Nanobody mutants against a Roadblock/LAMTOR2 domain-containing protein

Target, a Roadblock/LAMTOR2 domain-containing protein from a Planctomycetota bacterium (possibly one domain of it): MPAKSPEDIIQALYDAAQNGLRVSVVSGGGGGDASEATLLALLALMMPGVPEHRVGTVGTTPQQITFSGPTKFIIVQNIAKEEYLEVSFDGGSTYMVVISGGQIALPCRITGLYVRSSVGSSGYEILATV
Starting binder, a nanobody: QVQLQESGGGLVQAGGSLRLSCTTSGLTSSIGTLSWFRQAPGEEREFVGAILLDSDYTDYADSVKGRFTISRDNAKNTFYLQMNSLKTEDTAVYYCAALKLGGDIYTKDYDYWGQGTQVTVSS

All structures and binding changes described here are computed by a model; none has been measured in a laboratory. Residues are numbered sequentially along each chain as shown, not by an antibody scheme.

The site on the target combines strand residues (Q64, T66, G112, L113, Y114) with loop residues (S68, G69, P70, F89, D90, G91, S93, R109, T111). It offers exposed backbone, small and nonpolar surfaces, and one positive charge, R109. In the starting model, the binder's CDR1 reaches Q64 through the backbone of S29 and touches G91 through S30. In CDR2, L52 lies against G69 and T111, D54 hydrogen-bonds to T66, S55 hydrogen-bonds to the backbone of S68, and Y57 covers G69 and P70. CDR3 does the most: L101 sits among Q64, T66, G112, L113 and Y114, D104 forms a salt bridge with R109, and the backbones of L101, G102, G103 and I105 pair with the target's backbone.

Each mutant is compared with the template, the best-ranked design so far. A replacement enters the template only if its mutant ranks better.

1. Summarise the binding consequence of the G102S variant for the target.
Prediction: Greatly reduced binding. In the template, G102 in CDR3 pairs backbone to backbone with the target's G112. The model gives no trustworthy placement for S102, so the fate of that bond is unknown. One inference is that a tight backbone contact leaves little room for any side chain. The template keeps G102.

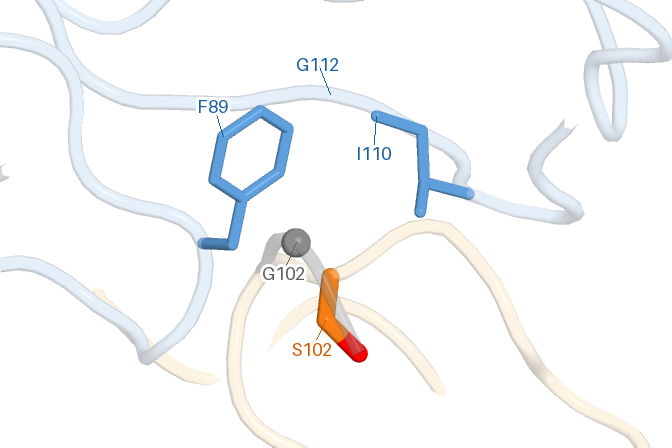
Close-up of G102S laid onto the earlier design's pose, with the old side chain in gray, the new one in orange and target residues F89, I110 and G112 in blue. The close-ups each come from a single predicted structure, whose polar contacts are dashed; the description keeps to bonds found in a majority of the models.

2. Could you please describe how the G102D variant fares against the target compared with the template?
Prediction: It fares worse. The position is the same, beside the target's G112, and again the mutant's placement is too uncertain to read contacts from. Aspartate, like serine, adds a side chain where glycine has none, which may be the shared problem. Nothing here explains why the larger, charged residue is predicted to cost less than serine. G102 stays.

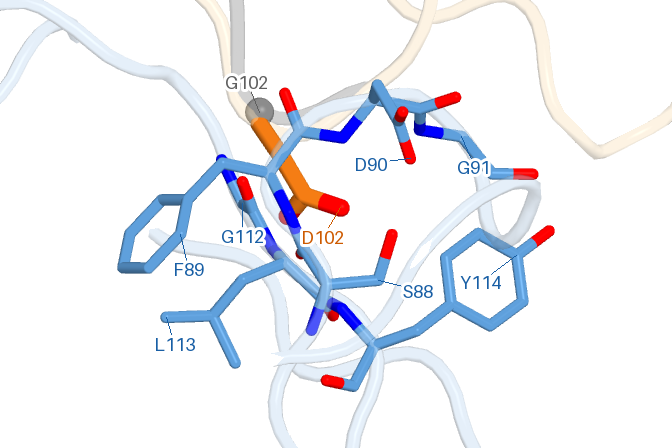
Close-up of G102D laid onto the earlier design's pose, with target residues S88, F89, D90, G91, G112, L113 and Y114.

3. Should I expect G103S together with Y106I to boost binding?
Prediction: No, expect a large decline. Both replacements are in CDR3. In the template, G103 pairs through its backbone with the target's F89, while the Y106 ring rests on R109. Neither new residue has a dependable modelled position. The pair may suffer from the added side chain at 103, the lost aromatic ring at 106, or both; this mutant cannot separate them. Neither replacement is kept.

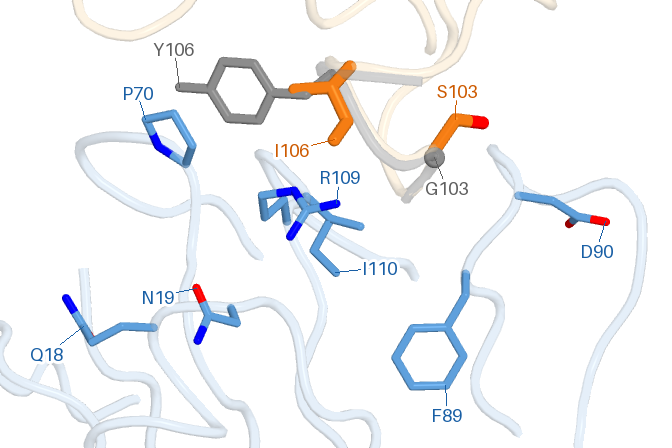
Close-up of G103S and Y106I, with target residues Q18, N19, P70, F89, D90, R109 and I110.

4. Could you give me your best estimate of whether I105W strengthens, weakens or preserves binding to the target?
Prediction: Weakens it greatly, by this estimate. I105 in CDR3 lies against the target's P70 and pairs backbone to backbone with R109. The model is unsure where W105 would go, so no replacement contacts can be described. Tryptophan is nonpolar enough for a proline surface but much bulkier than isoleucine, so size is the likelier difficulty. The template retains I105.

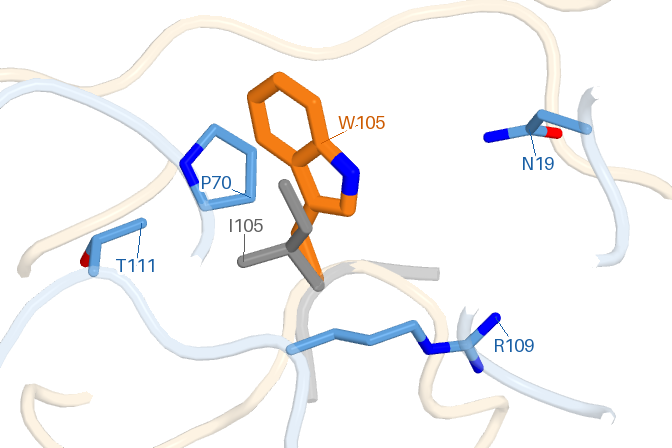
Close-up of I105W laid onto the earlier design's pose, with target residues N19, P70, R109 and T111.

5. Summarise the binding consequence of the T33S variant for the target.
Prediction: Reduced binding. T33 in CDR1 makes only slight contact with the target's T111, and S33 makes no lasting contact at all. The modelled pose also moves: G103 loses its backbone bond to F89, and I105 loses both P70 and its backbone bond to R109. Serine is threonine without a methyl group, so a little nonpolar bulk is lost, but that alone does not explain such distant changes. T33 stays.

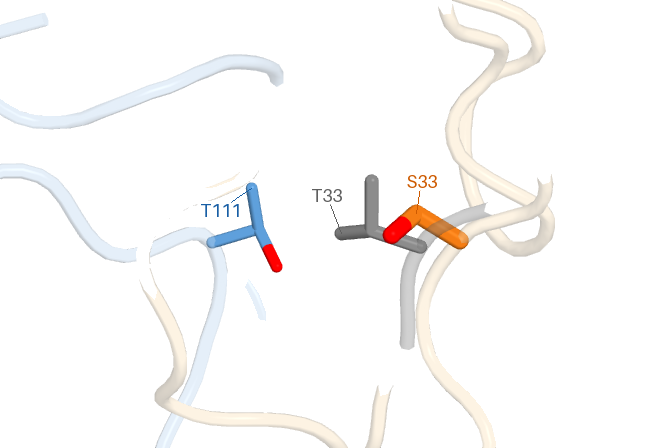
Close-up of T33S, with target residue T111.

6. Could you please describe how the G103D variant fares against the target compared with the template?
Prediction: It fares worse. G103 in CDR3 holds the backbone of the target's F89. In the mutant the binder adopts a different pose, with D103 only grazing the target's G56, T57 and Y124. As at position 102, gaining a side chain may be what disturbs the close backbone pairing. G103 remains in the template.

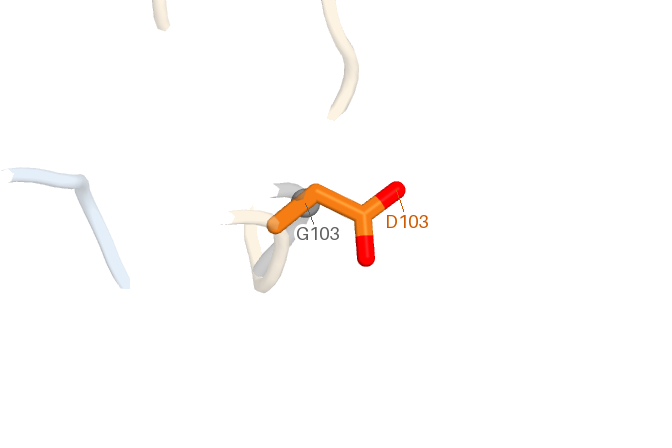
Close-up of G103D, with the old binder laid onto the new pose and no target residue close enough to be drawn.

7. Should I expect L52M to boost binding?
Prediction: Yes, a boost is likely. L52 in CDR2 lies against the target's G69 and T111; M52 keeps both and adds P70. Elsewhere, S55 loses its hydrogen bond to the backbone of S68, so the gain is not free. Methionine is nonpolar like leucine but longer and more flexible, which plausibly helps it cover more of this surface. L52M is carried forward, and the template now has M52.

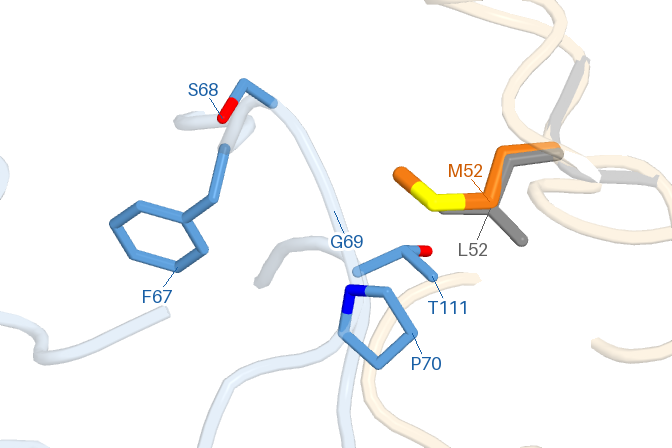
Close-up of L52M, with target residues F67, S68, G69, P70 and T111.

8. Could you give me your best estimate of whether S30N together with D54N strengthens, weakens or preserves binding to the target?
Prediction: Strengthens, by this estimate. In CDR1, S30 merely touches the target's G91, whereas N30 hydrogen-bonds to the G91 backbone and also reaches Y114. In CDR2, N54 keeps the contact and hydrogen bond that D54 made with T66. K100 loses its hydrogen bond to S93. The new polar contact at 30 is a reasonable explanation, but the two replacements were not tested apart, so neither can claim the gain. Both are carried forward.

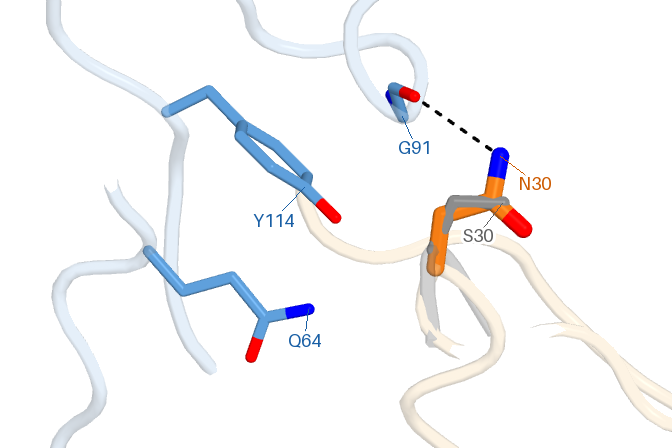
Close-up of S30N, with target residues Q64, G91 and Y114.

9. Summarise the binding consequence of the D104E variant for the target.
Prediction: Essentially unaltered binding. D104 in CDR3 forms a salt bridge with the target's R109. In the mutant that salt bridge is gone, and E104 hydrogen-bonds to the backbone of R109 instead. Both side chains are acidic, and one polar contact with R109 may roughly compensate for the other. With no improvement, the template keeps D104.

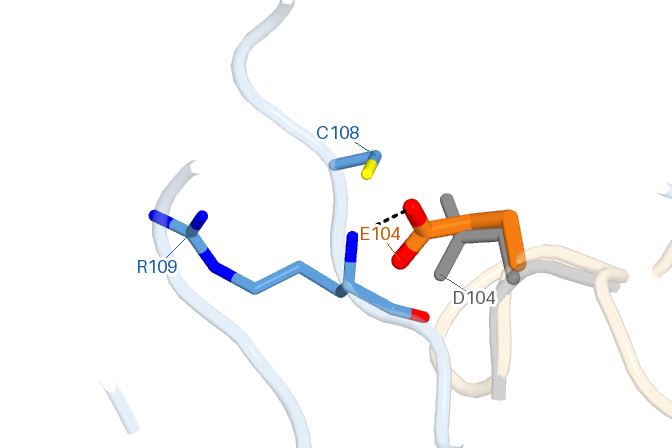
Close-up of D104E, with target residues C108 and R109.

10. Could you please describe how the S55M variant fares against the target compared with the template?
Prediction: It fares far worse. S55 in CDR2 now makes only faint contact with the target's S68. M55 settles instead against T57, S122 and G123 as the pose shifts, while Y57 loses G69 and L101 loses L113. A large nonpolar side chain seems poorly suited to the polar spot near S68. S55 stays.

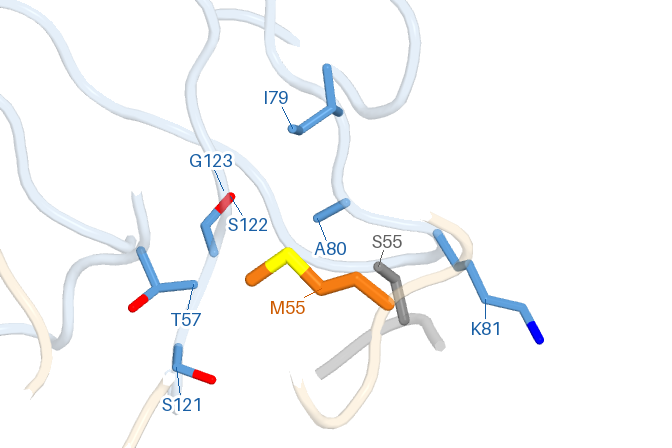
Close-up of S55M, with the old binder laid onto the new pose and target residues T57, I79, A80, K81, S121, S122 and G123.

11. Should I expect G32Q to boost binding?
Prediction: No, expect little or no change. G32 in CDR1 brushes the target's T111, and Q32 brushes Q64 instead. One marginal contact is traded for another, which fits the flat outcome. Glutamine's polar group could form hydrogen bonds, but none to the target is modelled here. The template keeps G32.

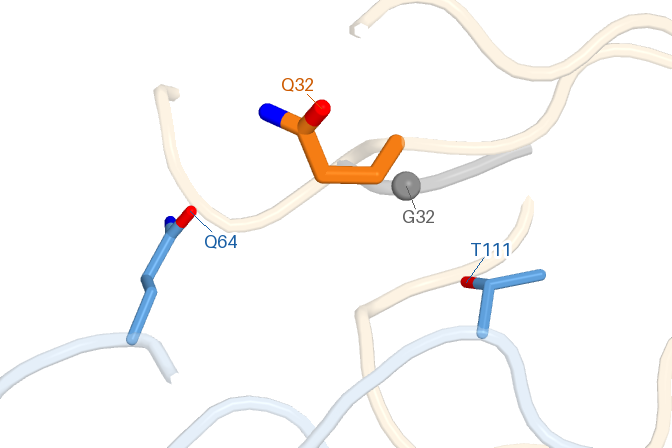
Close-up of G32Q, with target residues Q64 and T111.

12. Could you give me your best estimate of whether M52F together with L101Y strengthens, weakens or preserves binding to the target?
Prediction: Roughly preserves it, by this estimate. In CDR2, M52 touches the target's S68, G69 and T111; F52 keeps T111, gains P70 and gives up the other two. In CDR3, Y101 retains the backbone bond to G91 and most of L101's neighbours, swapping L113 for T111. I105 also gains T111, while Y57 loses G69. Gains and losses may offset each other, though the separate effects stay hidden. Neither replacement is kept.

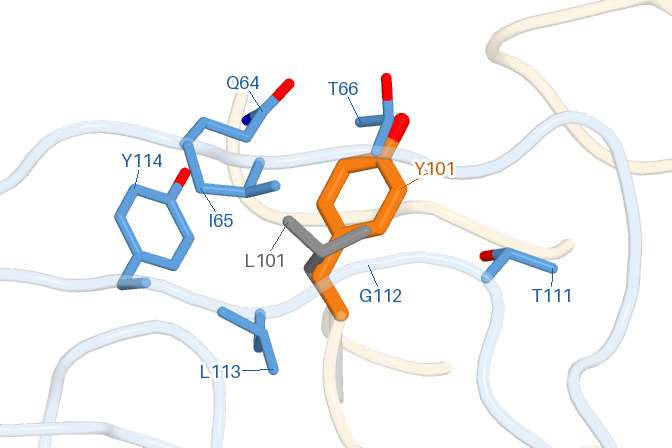
Close-up of L101Y, with target residues Q64, I65, T66, T111, G112, L113 and Y114.

13. Summarise the binding consequence of the S55L variant for the target.
Prediction: Reduced binding. L55 in CDR2 makes fuller contact with the target's S68 than S55 does, yet the mutant still ranks lower. More contact is therefore not enough by itself. Leucine cannot form a side-chain hydrogen bond, so it may be a poor partner for this polar spot. S55 remains.

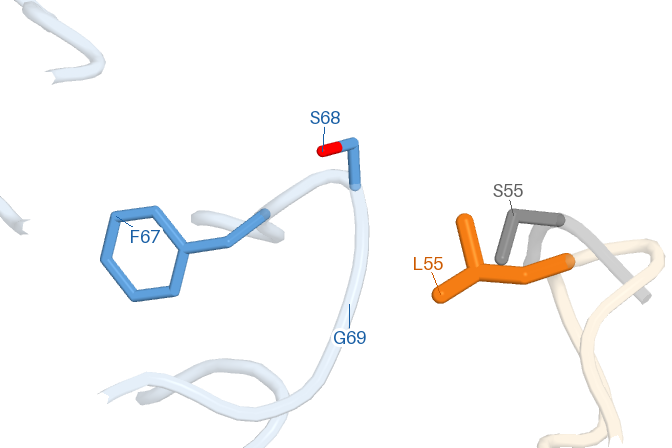
Close-up of S55L, with target residues F67, S68 and G69.

14. Could you please describe how the N54P variant fares against the target compared with the template?
Prediction: It fares worse. N54 in CDR2 touches the target's T66 and hydrogen-bonds to it; P54 has no lasting target contact. M52 gains P70, which evidently does not make up the difference. Proline's side chain has no hydrogen-bonding group, so the loss of the polar link to T66 is a likely cause. N54 stays.

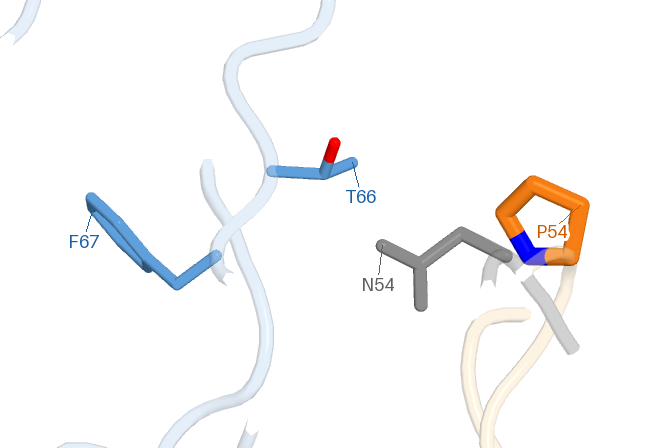
Close-up of N54P, with target residues T66 and F67.

15. Should I expect Y57P together with D104G to boost binding?
Prediction: No, expect a large decline. In the template, Y57 in CDR2 covers the target's G69 and P70, and D104 in CDR3 has its salt bridge with R109. The mutant's pose is too uncertain to show what replaces them. The pair removes both an aromatic ring and a negative charge, and either loss could matter; their shares cannot be divided. The template keeps Y57 and D104.

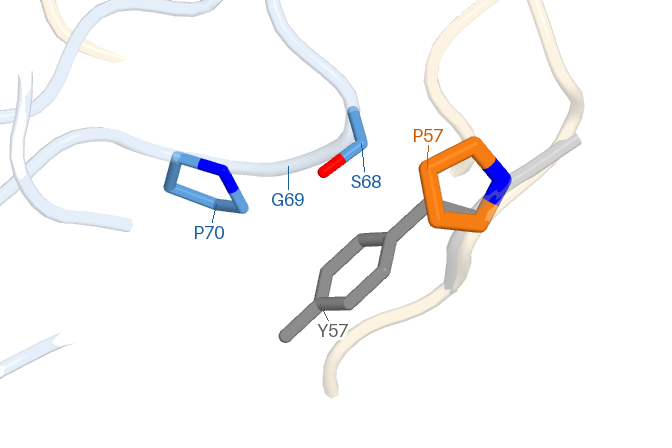
Close-up of Y57P laid onto the earlier design's pose, with target residues S68, G69 and P70.

16. Could you give me your best estimate of whether S55N strengthens, weakens or preserves binding to the target?
Prediction: Strengthens, by this estimate. S55 in CDR2 has only faint contact with the target's S68, whereas the N55 side chain hydrogen-bonds to the S68 backbone. Asparagine is larger than serine but still polar, which may let it make the bond that methionine and leucine cannot. S55N is carried forward.

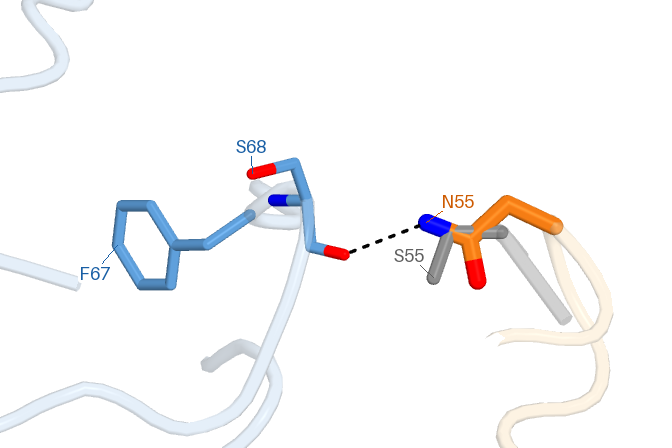
Close-up of S55N, with target residues F67 and S68.

The best design overall is the template after this last mutant, carrying S30N, L52M, D54N and S55N. It is predicted to bind far better than the starting nanobody, and its modelled interface is confident.

Best design: QVQLQESGGGLVQAGGSLRLSCTTSGLTSNIGTLSWFRQAPGEEREFVGAIMLNNDYTDYADSVKGRFTISRDNAKNTFYLQMNSLKTEDTAVYYCAALKLGGDIYTKDYDYWGQGTQVTVSS

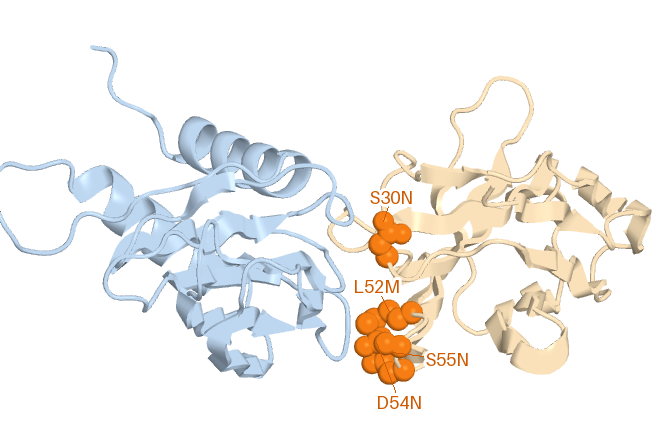
The whole final complex, with the target pale blue, the binder pale orange and the side chains that differ from the start shown as orange spheres.

What does this target want from a binder? The predictions favor a CDR3 that pairs closely with the target's backbone. Glycine is preferred at 102, where both replacements lose, and probably at 103, where aspartate loses alone and serine loses alongside Y106I. At 105, isoleucine suits P70, and tryptophan should be avoided. Position 101 favors a sizeable side chain among Q64, T66 and Y114: leucine serves, and tyrosine appears tolerable, though it was tried only with M52F. An acidic residue at 104 suits R109, as aspartate or glutamate. The aromatic rings at 57 and 106 have plausible roles beside G69, P70 and R109, but each was changed only alongside another residue, so their individual value is unproven.

In CDR2, the predictions favor a flexible nonpolar side chain at 52, with methionine ahead of leucine. Position 54 calls for a side chain that can hydrogen-bond to T66, and proline should be avoided. Position 55 calls for a polar one that can reach the S68 backbone: asparagine is preferred over serine, while leucine and methionine are disfavored. In CDR1, asparagine at 30 looks useful for holding G91, although its gain came together with D54N. Threonine at 33 is worth keeping, and 32 seems tolerant of change. Overall, the model rewards polar groups that meet exposed backbone and penalises side chains added where the two backbones already pair.